This site asks a binder to do two things at once. Its middle is greasy, with aromatic and aliphatic side chains that want to be buried, while its rim carries acids and bases close together, so a charge that pleases one neighbor can repel the next. A good partner has to cover the grease without leaving the charges unanswered.

The target is an HNH nuclease domain-containing protein from Halobacteria, and the binder is a 70-residue minibinder. The structures are models, and each change in binding is read from a structure prediction model's confidence in the interface, not from an experiment.

Target sequence: MYDDQCLLTEFTGSPFVTLSHVVPRAKDLQVAEHPDNVMVLNWLHHQAFDAGLFTFDGDHGLHVHPEFEPETEFFERTLTQRAGEPVQFPNSATVGEAFLDERNGTLDWW

Starting binder sequence: SRYSPAEQRQLRREFLLAQAKFFAAAGVHVPENEPDDDVMERRLLEAPREHRAQIERGVARRLRELAARQ

Folding the sequences together gives this model.
């Protein structure tokens, strides 16, 4: 079902990457297990996503918090420099627009 | 692939430096020198396991501070 390759960096390896939920498990357990509600990110991007620093629109374009100032070259190269670019999701782990819409509605800057 | 092989190598180095920075903010020391990839990868995975909750809270807090600083 899920590719073990990080969407933003293409890193592989189970201990190196994590399963990230678009709509959090705490909000709705039935939604959380839906295959279109999960994606693979390295653990730093997982934390940044959960913190609301970036997201995707329904066409999978990358959006970054407009006031985010990256403190690392890692975030500069993978987020800031890619803001507005589409991100290629694998067919086995494509996130659904409805889940993105629900998550994005919780972001103060969306 | 979005990144060339040279960019992928650079991205891995940048990731390890970012991890060290955020681990330090969470109170976990990680050596600044990068040994070979296998040794570094093993150490980074094991260190979070020992302090997982502390590291995750510290990283999440720091990232939320960056989002709210503006």
């Amino acid at each position: 079902m899920y590719d073990d390759q990080c969407l933003l960096t293409e890193f592989t390896g189970s201990p190196f990457v994590t399963l990230s939920h678009v709509v959090p498990r705490a909000k709705d357990l039935q939604v959380a297990e839906h295959p279109d509600n999960v994606m693979v990110l390295n653990w730093l991007h997982h934390q940044a996503f959960d913190a609301g620093l970036f997201t995707f629109d329904g066409d999978h374009g990358l959006h970054v918090h407009p006031e985010f100032e990256p403190e690392t070259e890692f975030f500069e190269r993978t987020l800031t420099q890619r803001a507005g670019e589409p991100v290629q999701f694998p067919n086995s782990a494509t996130v659904g627009e409805a889940f993105l819409d629900e998550r994005n509605g919780t972001l103060d800057w969306w | 692939s979005r990144y060339s092989p040279a960019e992928q190598r650079q991205l891995r180095r940048e990731f390890l430096l970012a991890q060290a920075k955020f681990f330090a903010a969470a109170g976990v020391h990680v050596p600044e020198n990068e040994p070979d990839d296998d040794v570094m990868e093993r150490r980074l995975l094991e260190a979070p396991r020992e302090h997982r909750a502390q590291i995750e809270r510290g990283v999440a807090r720091r990232l939320r501070e960056l989002a709210a600083r503006q």

On the target, F11, F16, W43, L44 and F74 form much of the greasy center, with L53, F68 and F75 extending it. Around them lie the acids E10, E71, E73 and E85 and the bases R77 and R82. The binder brings an N-terminal loop, which reaches E10, R82 and E85, and two helices. Helix 1 crosses F11 and F74, and helix 2 runs from P15 past W43 toward L53 and F68.

## Round 1: position 15

The mutation is F to L at position 15, in the middle of helix 1. The original F15 lies against target residues F11, F16, N42, W43, L44 and F74, so it sits in the heart of the greasy patch.

After this mutation, the binder is predicted to bind much tighter, and L15 is carried forward. The new side chain touches only F11, L44 and F74, and nearby Q19 loses its hydrogen bond to W43. The contacts therefore don't explain the predicted gain. Leucine is smaller but still nonpolar, which at least suits the surroundings.

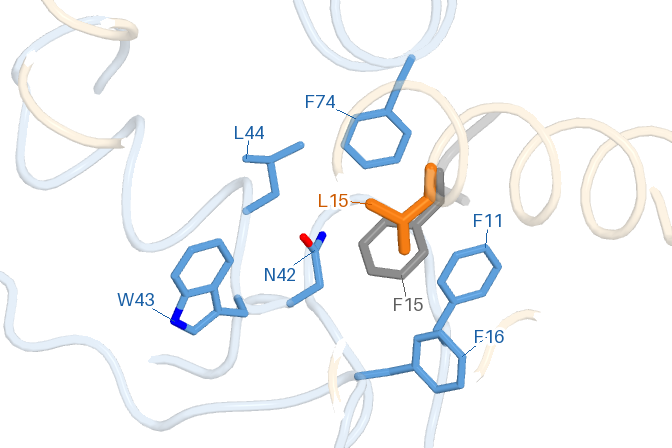
Close-up of F to L at position 15, with the old side chain in gray, the new one in orange and target residues F11, F16, N42, W43, L44 and F74 in blue. Throughout, dashed lines are the polar contacts of just the one model drawn; some don't hold up in repeat predictions, and the text doesn't count them.

## Round 2: position 67

Here A becomes I at position 67, near the end of helix 2. In the incumbent, A67 has one neighbor on the target, H65.

The variant's predicted binding to the target parallels that of the incumbent, which keeps A67. The larger I67 still meets H65 and also reaches L53. The extra nonpolar contact is chemically sensible, but it probably adds little at this outer part of the interface.

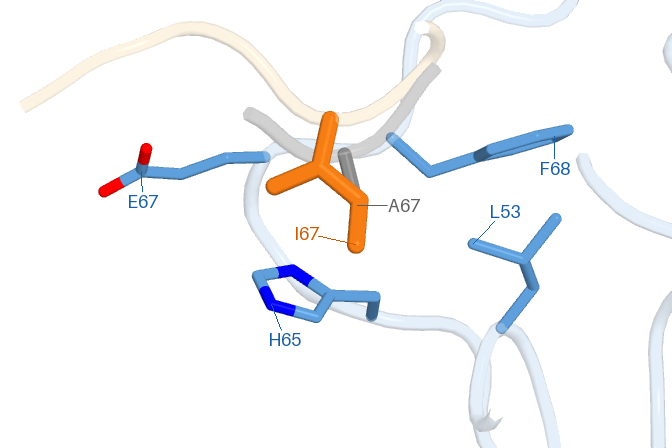
Close-up of A to I at position 67, with target residues L53, H65, E67 and F68.

## Round 3: positions 10, 19, 48 and 67

Four mutations arrive together: Q to R at position 10, Q to L at position 19, P to Y at position 48, and again A to I at position 67. In helix 1, Q10 only grazes R77 and Q19 rests on L44. In helix 2, P48 has no lasting contact with the target, and A67 touches H65.

Assessed together, the four mutations give a binder predicted to outperform the incumbent, and all are carried forward. L19 now lies against F16 and W43, Y48 rests on W43 and hydrogen-bonds to it, and I67 reaches L53, H65 and F68. R10 lies along R77 despite their matching charges. More nonpolar and aromatic surface around W43 may be what helps, though no single mutation can be credited. The change at 67 was predicted neutral when made alone.

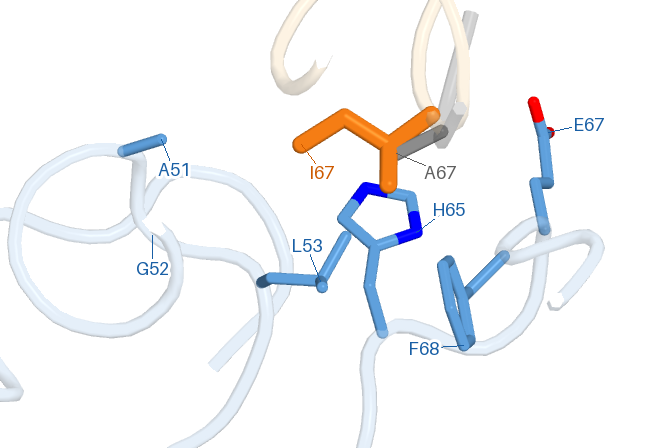
Close-up of A to I at position 67, with target residues A51, G52, L53, H65, E67 and F68.

## Round 4: positions 8, 19, 45 and 69

This round combines Q to Y at position 8, L to W at positions 19 and 45, and R to K at position 69. Q8, in helix 1, hydrogen-bonds to the backbone of T9 and lies against F11. L19 covers F16 and W43, L45 in helix 2 covers P15 and F16, and R69 in the C-terminal loop has no stable partner.

With these mutations on the binder, predicted binding is down versus the incumbent, so none is kept. Y8 hydrogen-bonds to E10 and still meets F11. W19 shifts to W43 and L44, while W45 holds only P15, so both tryptophans lose F16. Their bulk may fit poorly here, but the round doesn't separate them from the other changes.

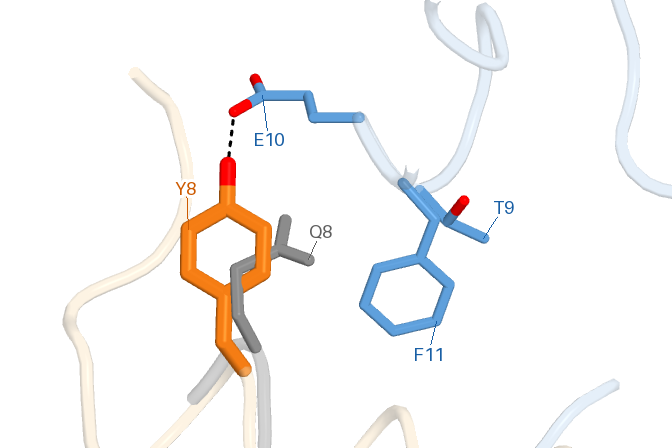
Close-up of Q to Y at position 8, with target residues T9, E10 and F11.

## Round 5: positions 2, 11, 63 and 67

The mutations are R to K at position 2, L to F at position 11, L to R at position 63, and I to L at position 67. In the N-terminal loop, R2 forms a salt bridge with E85, lies along R82 and hydrogen-bonds to E10 through its backbone. In helix 1, L11 touches F11 and R77. In helix 2, L63 covers Q47, A48 and F75, and I67 covers L53, H65 and F68.

After these four mutations, the binder is predicted to bind much more loosely, and the incumbent stands. K2 keeps its backbone hydrogen bond but loses the E85 salt bridge. F11 of the binder adds T78 to its contacts, R63 touches only A51, and L67 gives up F68. One plausible cost is the charged side chain at 63, where a nonpolar one had covered F75, though the effects can't be untangled.

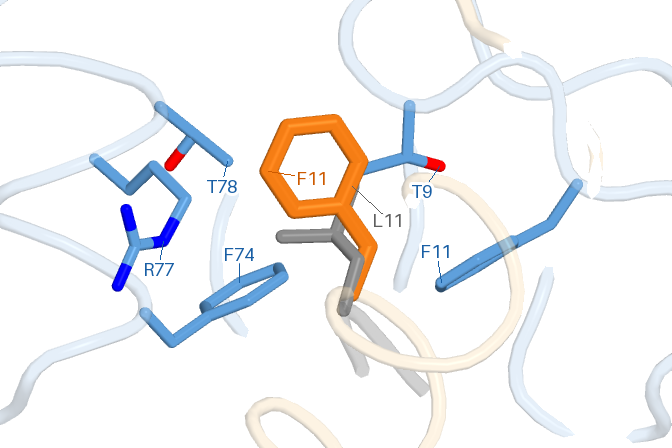
Close-up of L to F at position 11, with target residues T9, F11, F74, R77 and T78.

## Round 6: position 66

L becomes V at position 66, late in helix 2. L66 lies against F68 and E71 on the target.

The variant's binding to the target is predicted to match the incumbent's, and L66 stays. V66 meets the same two residues, although Q8, far along the other helix, loses its contacts with T9 and F11. Valine is a little smaller but equally nonpolar, which probably explains why little changes.

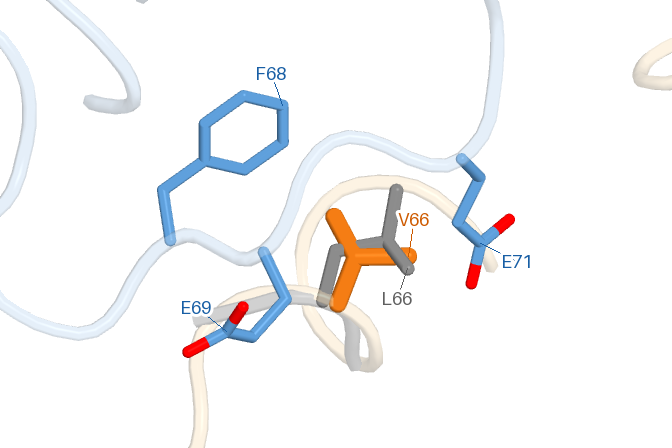
Close-up of L to V at position 66, with target residues F68, E69 and E71.

## Round 7: position 11

The mutation is L to I at position 11 in helix 1, where L11 touches F11 and R77 on the target.

Once assessed, the binder is predicted to perform like the incumbent, which is left unchanged. I11 gains contacts with T9, F74 and T78, while Q8 loses its hold on T9 and F11. The two side chains are the same size and equally nonpolar, so a near tie is unsurprising.

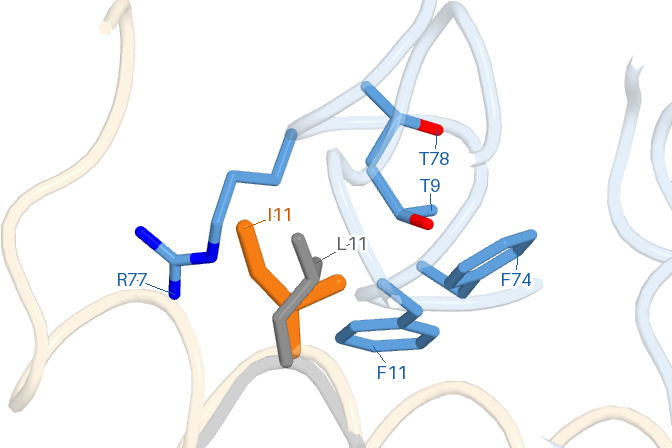
Close-up of L to I at position 11, with target residues T9, F11, F74, R77 and T78.

## Round 8: positions 14, 15, 22 and 48

Four mutations are combined: E to L at position 14, L to A at position 15, F to Y at position 22, and Y to I at position 48. In helix 1, E14 forms a salt bridge with R77 while sitting near the like-charged E73, L15 covers F11, N42, L44 and F74, and F22 covers L44 and F75. In helix 2, Y48 lies against W43 and hydrogen-bonds to it.

With these on the binder, predicted binding is flat versus the incumbent, and all four are dropped. L14 loses the salt bridge, A15 loses N42 and L44, and I48 loses the hydrogen bond. Against that, Y22 gains a hydrogen bond to E71, and R10 forms a salt bridge with E73. Gains and losses may simply offset one another.

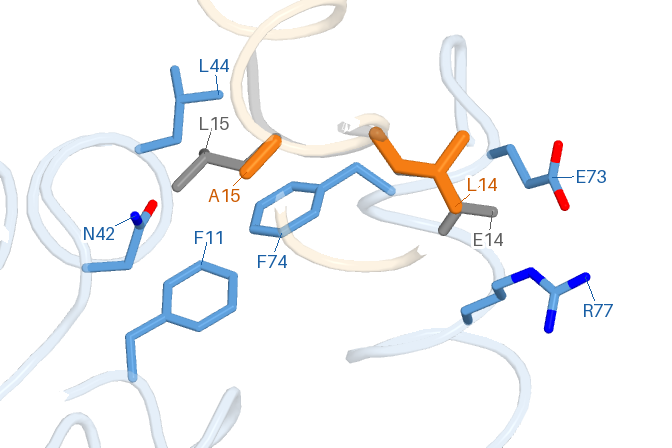
Close-up of E to L at position 14 and L to A at position 15, with target residues F11, N42, L44, E73, F74 and R77.

## Round 9: positions 1, 3, 11 and 66

This set is S to N at position 1, Y to R at position 3, L to F at position 11, and L to V at position 66. In the N-terminal loop, S1 hydrogen-bonds to E10, and Y3 lies against T9 and E10 and hydrogen-bonds to R82. L11 touches F11 and R77, and L66 touches F68 and E71.

The combined variant's predicted binding to the target underperforms the incumbent's, and the set is discarded. R3 forms a salt bridge with E10 but also sits near R82, N1 makes only slight contact, and neighboring R2 loses both R82 and its salt bridge with E85. The contacts at 11 and 66 are unchanged. An extra positive charge near R82 may disturb the loop, though F at 11 could also contribute.

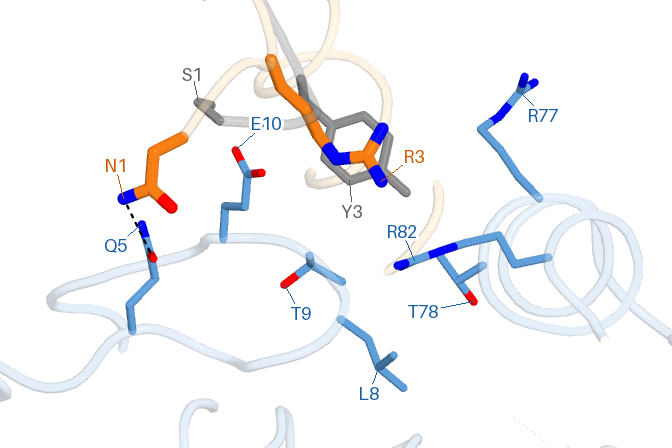
Close-up of Y to R at position 3 and S to N at position 1, with target residues Q5, L8, T9, E10, R77, T78 and R82.

## Round 10: position 14

E becomes D at position 14 in helix 1. E14 pairs with R77 in a salt bridge and also lies against F74 and the like-charged E73.

Assessed alone, the mutation leaves the binder predicted to perform like the incumbent, and E14 remains. D14 keeps the salt bridge and the contact with F74 but no longer reaches E73. The shorter side chain carries the same negative charge, which is likely what matters opposite R77.

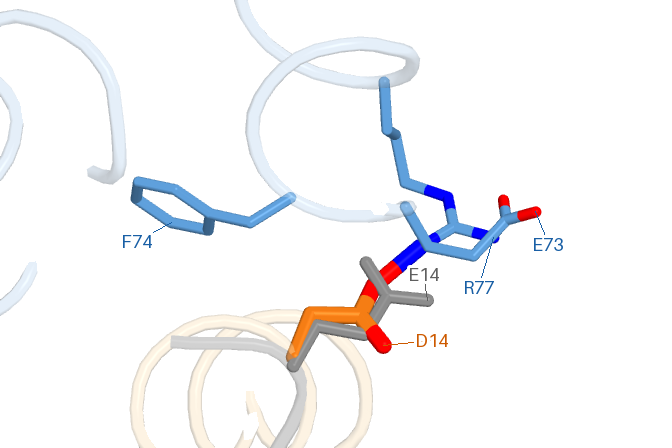
Close-up of E to D at position 14, with target residues E73, F74 and R77.

## Round 11: positions 2, 3, 10 and 11

The mutations are R to K at position 2, Y to A at position 3, R to E at position 10, and L to Y at position 11. R2 holds E85 and R82, Y3 covers T9 and E10 and hydrogen-bonds to R82, R10 lies along R77, and L11 touches F11 and R77.

With all four on the binder, predicted binding is down versus the incumbent, which carries on unaltered. The new acid at 10 does form a salt bridge with R77. But K2 has only passing contacts, A3 is left with a backbone hydrogen bond to E10, and Y11 trades F11 for T9 and T78. The weakened loop may outweigh the new charge pair, although the mutations aren't tested separately.

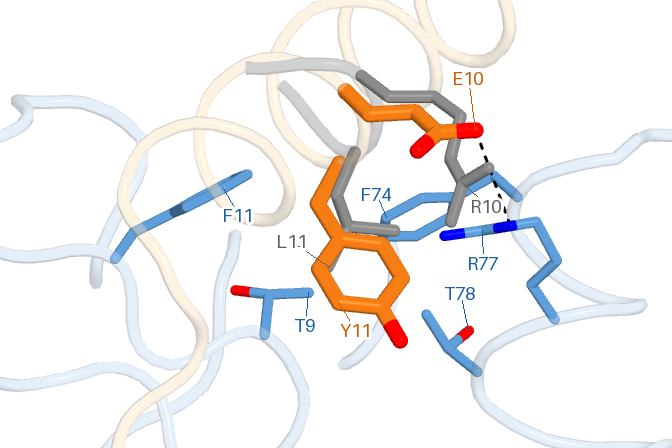
Close-up of L to Y at position 11 and R to E at position 10, with target residues T9, F11, F74, R77 and T78.

## Round 12: position 15

L becomes F at position 15, which restores the starting residue within a changed interface. L15 lies against F11, N42, L44 and F74.

After this mutation, the binder is predicted to bind tighter, and F15 is carried forward. It keeps all four contacts and adds F16, while Y3 loses its hydrogen bond to R82. This reverses the preference of round 1. The surroundings now differ, including L19 one turn away, and that may be why the larger aromatic ring suits the site, but the contacts alone don't settle it.

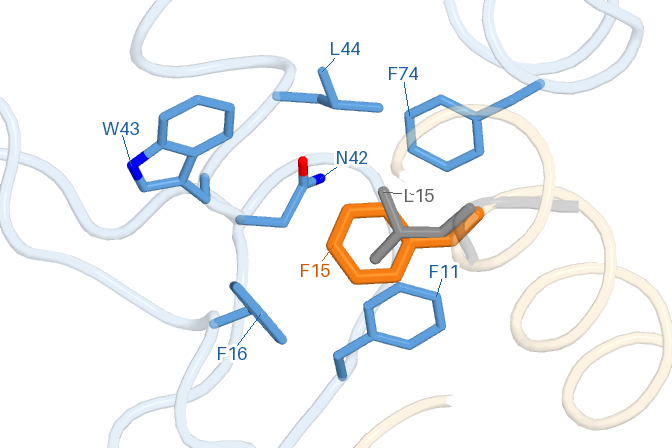
Close-up of L to F at position 15, with target residues F11, F16, N42, W43, L44 and F74.

## Round 13: positions 8, 12, 45 and 67

The mutations are Q to D at position 8, R to K at position 12, L to F at position 45, and I to G at position 67. Q8 now only grazes E10 and F11, R12 lies against F11, L45 covers P15 and F16, and I67 covers L53, H65 and F68.

The variant's predicted binding to the target is on a par with the incumbent's, and none of the four is adopted. D8 sits near the like-charged E10, K12 and F45 keep their predecessors' contacts, and G67 has only a backbone hydrogen bond to H65. F23 and Y48 gain contact with F16, which may compensate for what is lost at 67.

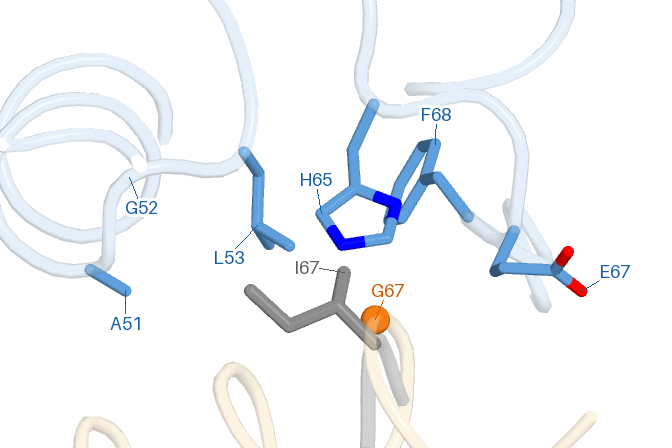
Close-up of I to G at position 67, with target residues A51, G52, L53, H65, E67 and F68.

## Round 14: position 44

L becomes I at position 44 of the binder, in helix 2, where the side chain rests on F16.

Assessed alone, the mutation gives a binder predicted to perform like the incumbent, so L44 stays. I44 still rests on F16, although the binder's F15 loses contact with the target's own L44. The swap keeps size and greasiness constant, which probably accounts for the tie.

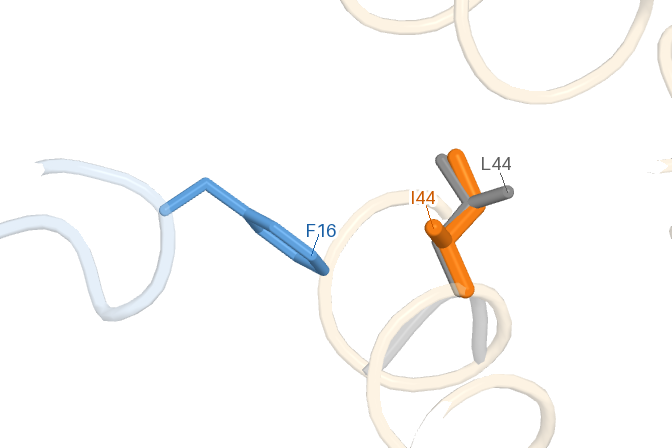
Close-up of L to I at position 44, with target residue F16.

## Round 15: position 67

I becomes L at position 67. I67 covers L53, H65 and F68.

With this mutation on the binder, predicted binding is flat versus the incumbent, and I67 is retained. L67 keeps L53 and H65 but loses F68. Like the earlier changes here, this suggests that the exact shape of the side chain matters little.

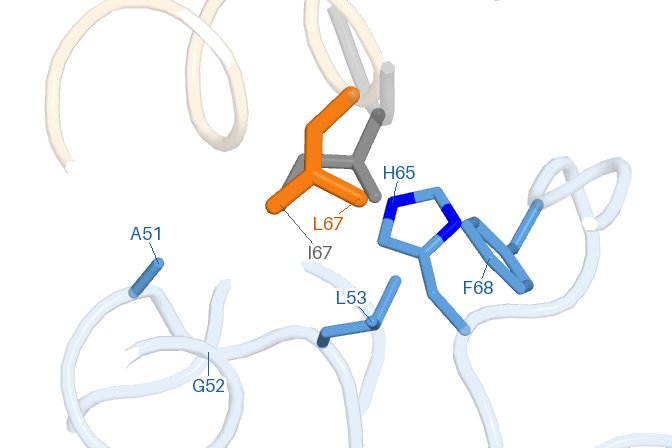
Close-up of I to L at position 67, with target residues A51, G52, L53, H65 and F68.

## Round 16: position 69

R becomes M at position 69, in the C-terminal loop, where R69 has only slight contact with E67.

After this mutation, the binder is predicted to bind as before, and R69 stays. M69 rests more firmly against E67 but brings no charge to meet the acid, so the added contact probably counts for little.

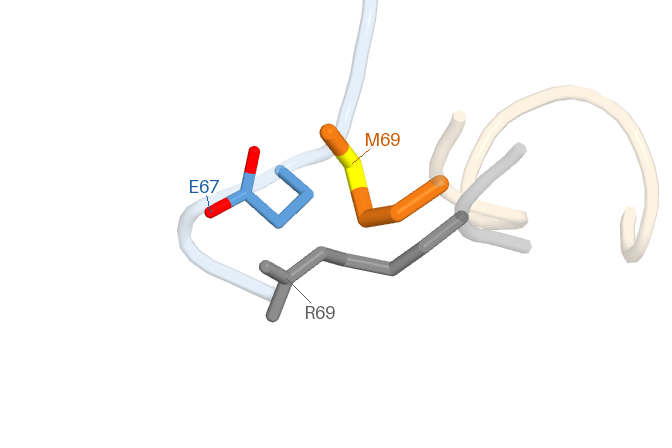
Close-up of R to M at position 69, with target residue E67.

## Round 17: positions 1, 3, 8 and 21

The mutations are S to Y at position 1, Y to T at position 3, Q to Y at position 8, and K to H at position 21. S1 hydrogen-bonds to E10, Y3 lies against T9 and E10, Q8 grazes E10 and F11, and K21 in helix 1 lies along E71 and T72.

The variant's binding to the target is predicted to fall far below the incumbent's, and the set is rejected. T3 and H21 hydrogen-bond to E10 and E71, and Y8 to the backbone of T12, yet Y1 makes only slight contact. R2 loses R82 and its salt bridge with E85, and R10 loses R77. Losing those arginine contacts may cost more than the new hydrogen bonds return, but no single mutation can be blamed.

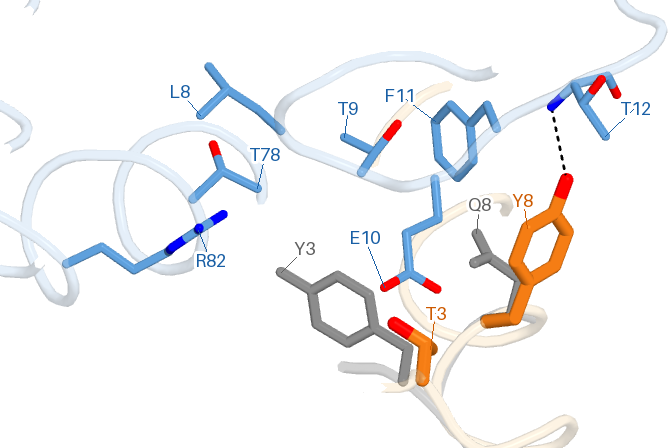
Close-up of Y to T at position 3 and Q to Y at position 8, with target residues L8, T9, E10, F11, T12, T78 and R82.

## The final design

The best design overall is the one from round 12. It is predicted to bind far better than the start and differs from it at four positions: R10, L19, Y48 and I67. Position 15 is F once more.

Final binder sequence: SRYSPAEQRRLRREFLLALAKFFAAAGVHVPENEPDDDVMERRLLEAYREHRAQIERGVARRLRELIARQ

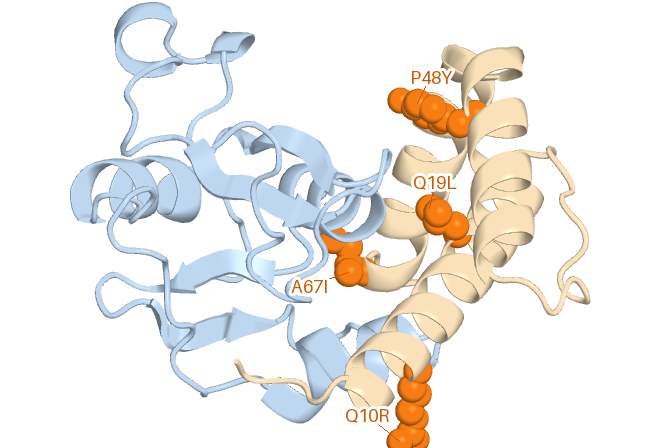
The whole final complex, with the target in pale blue, the binder in pale orange and the side chains that differ from the start shown as orange spheres.

## What this target wants from a binder

The predictions favor a nonpolar core on helix 1. Position 15 faces F11, L44 and F74 and takes F in the final setting, though L was preferred in the starting one, so it is worth retesting whenever its neighbors change. Position 11 accepts L or I, while F and Y appear only in sets that fare worse. At position 19, L suits F16 and W43, and W appears only in a losing set.

On helix 2, Y48 offers W43 both an aromatic surface and a hydrogen bond, but I was tolerated there within a mixed set. Position 63 is best kept nonpolar over A48 and F75, with the caution that R was tried only alongside other changes. Positions 44, 66 and 67 are forgiving: similar nonpolar side chains tie, and even G at 67 does so in company.

Charge matters most at the rim. R2 should keep its salt bridge with E85, since every set that loses it is predicted to bind worse. An acid at 14 suits R77, and D serves as well as E, though L was tolerated in a mixed set. Y3 is best left alone: R, A and T all appear in losing sets.

The things to avoid are disturbing the N-terminal loop, placing a charge over the greasy surface, and assuming that one new salt bridge or hydrogen bond will pay for several lost contacts.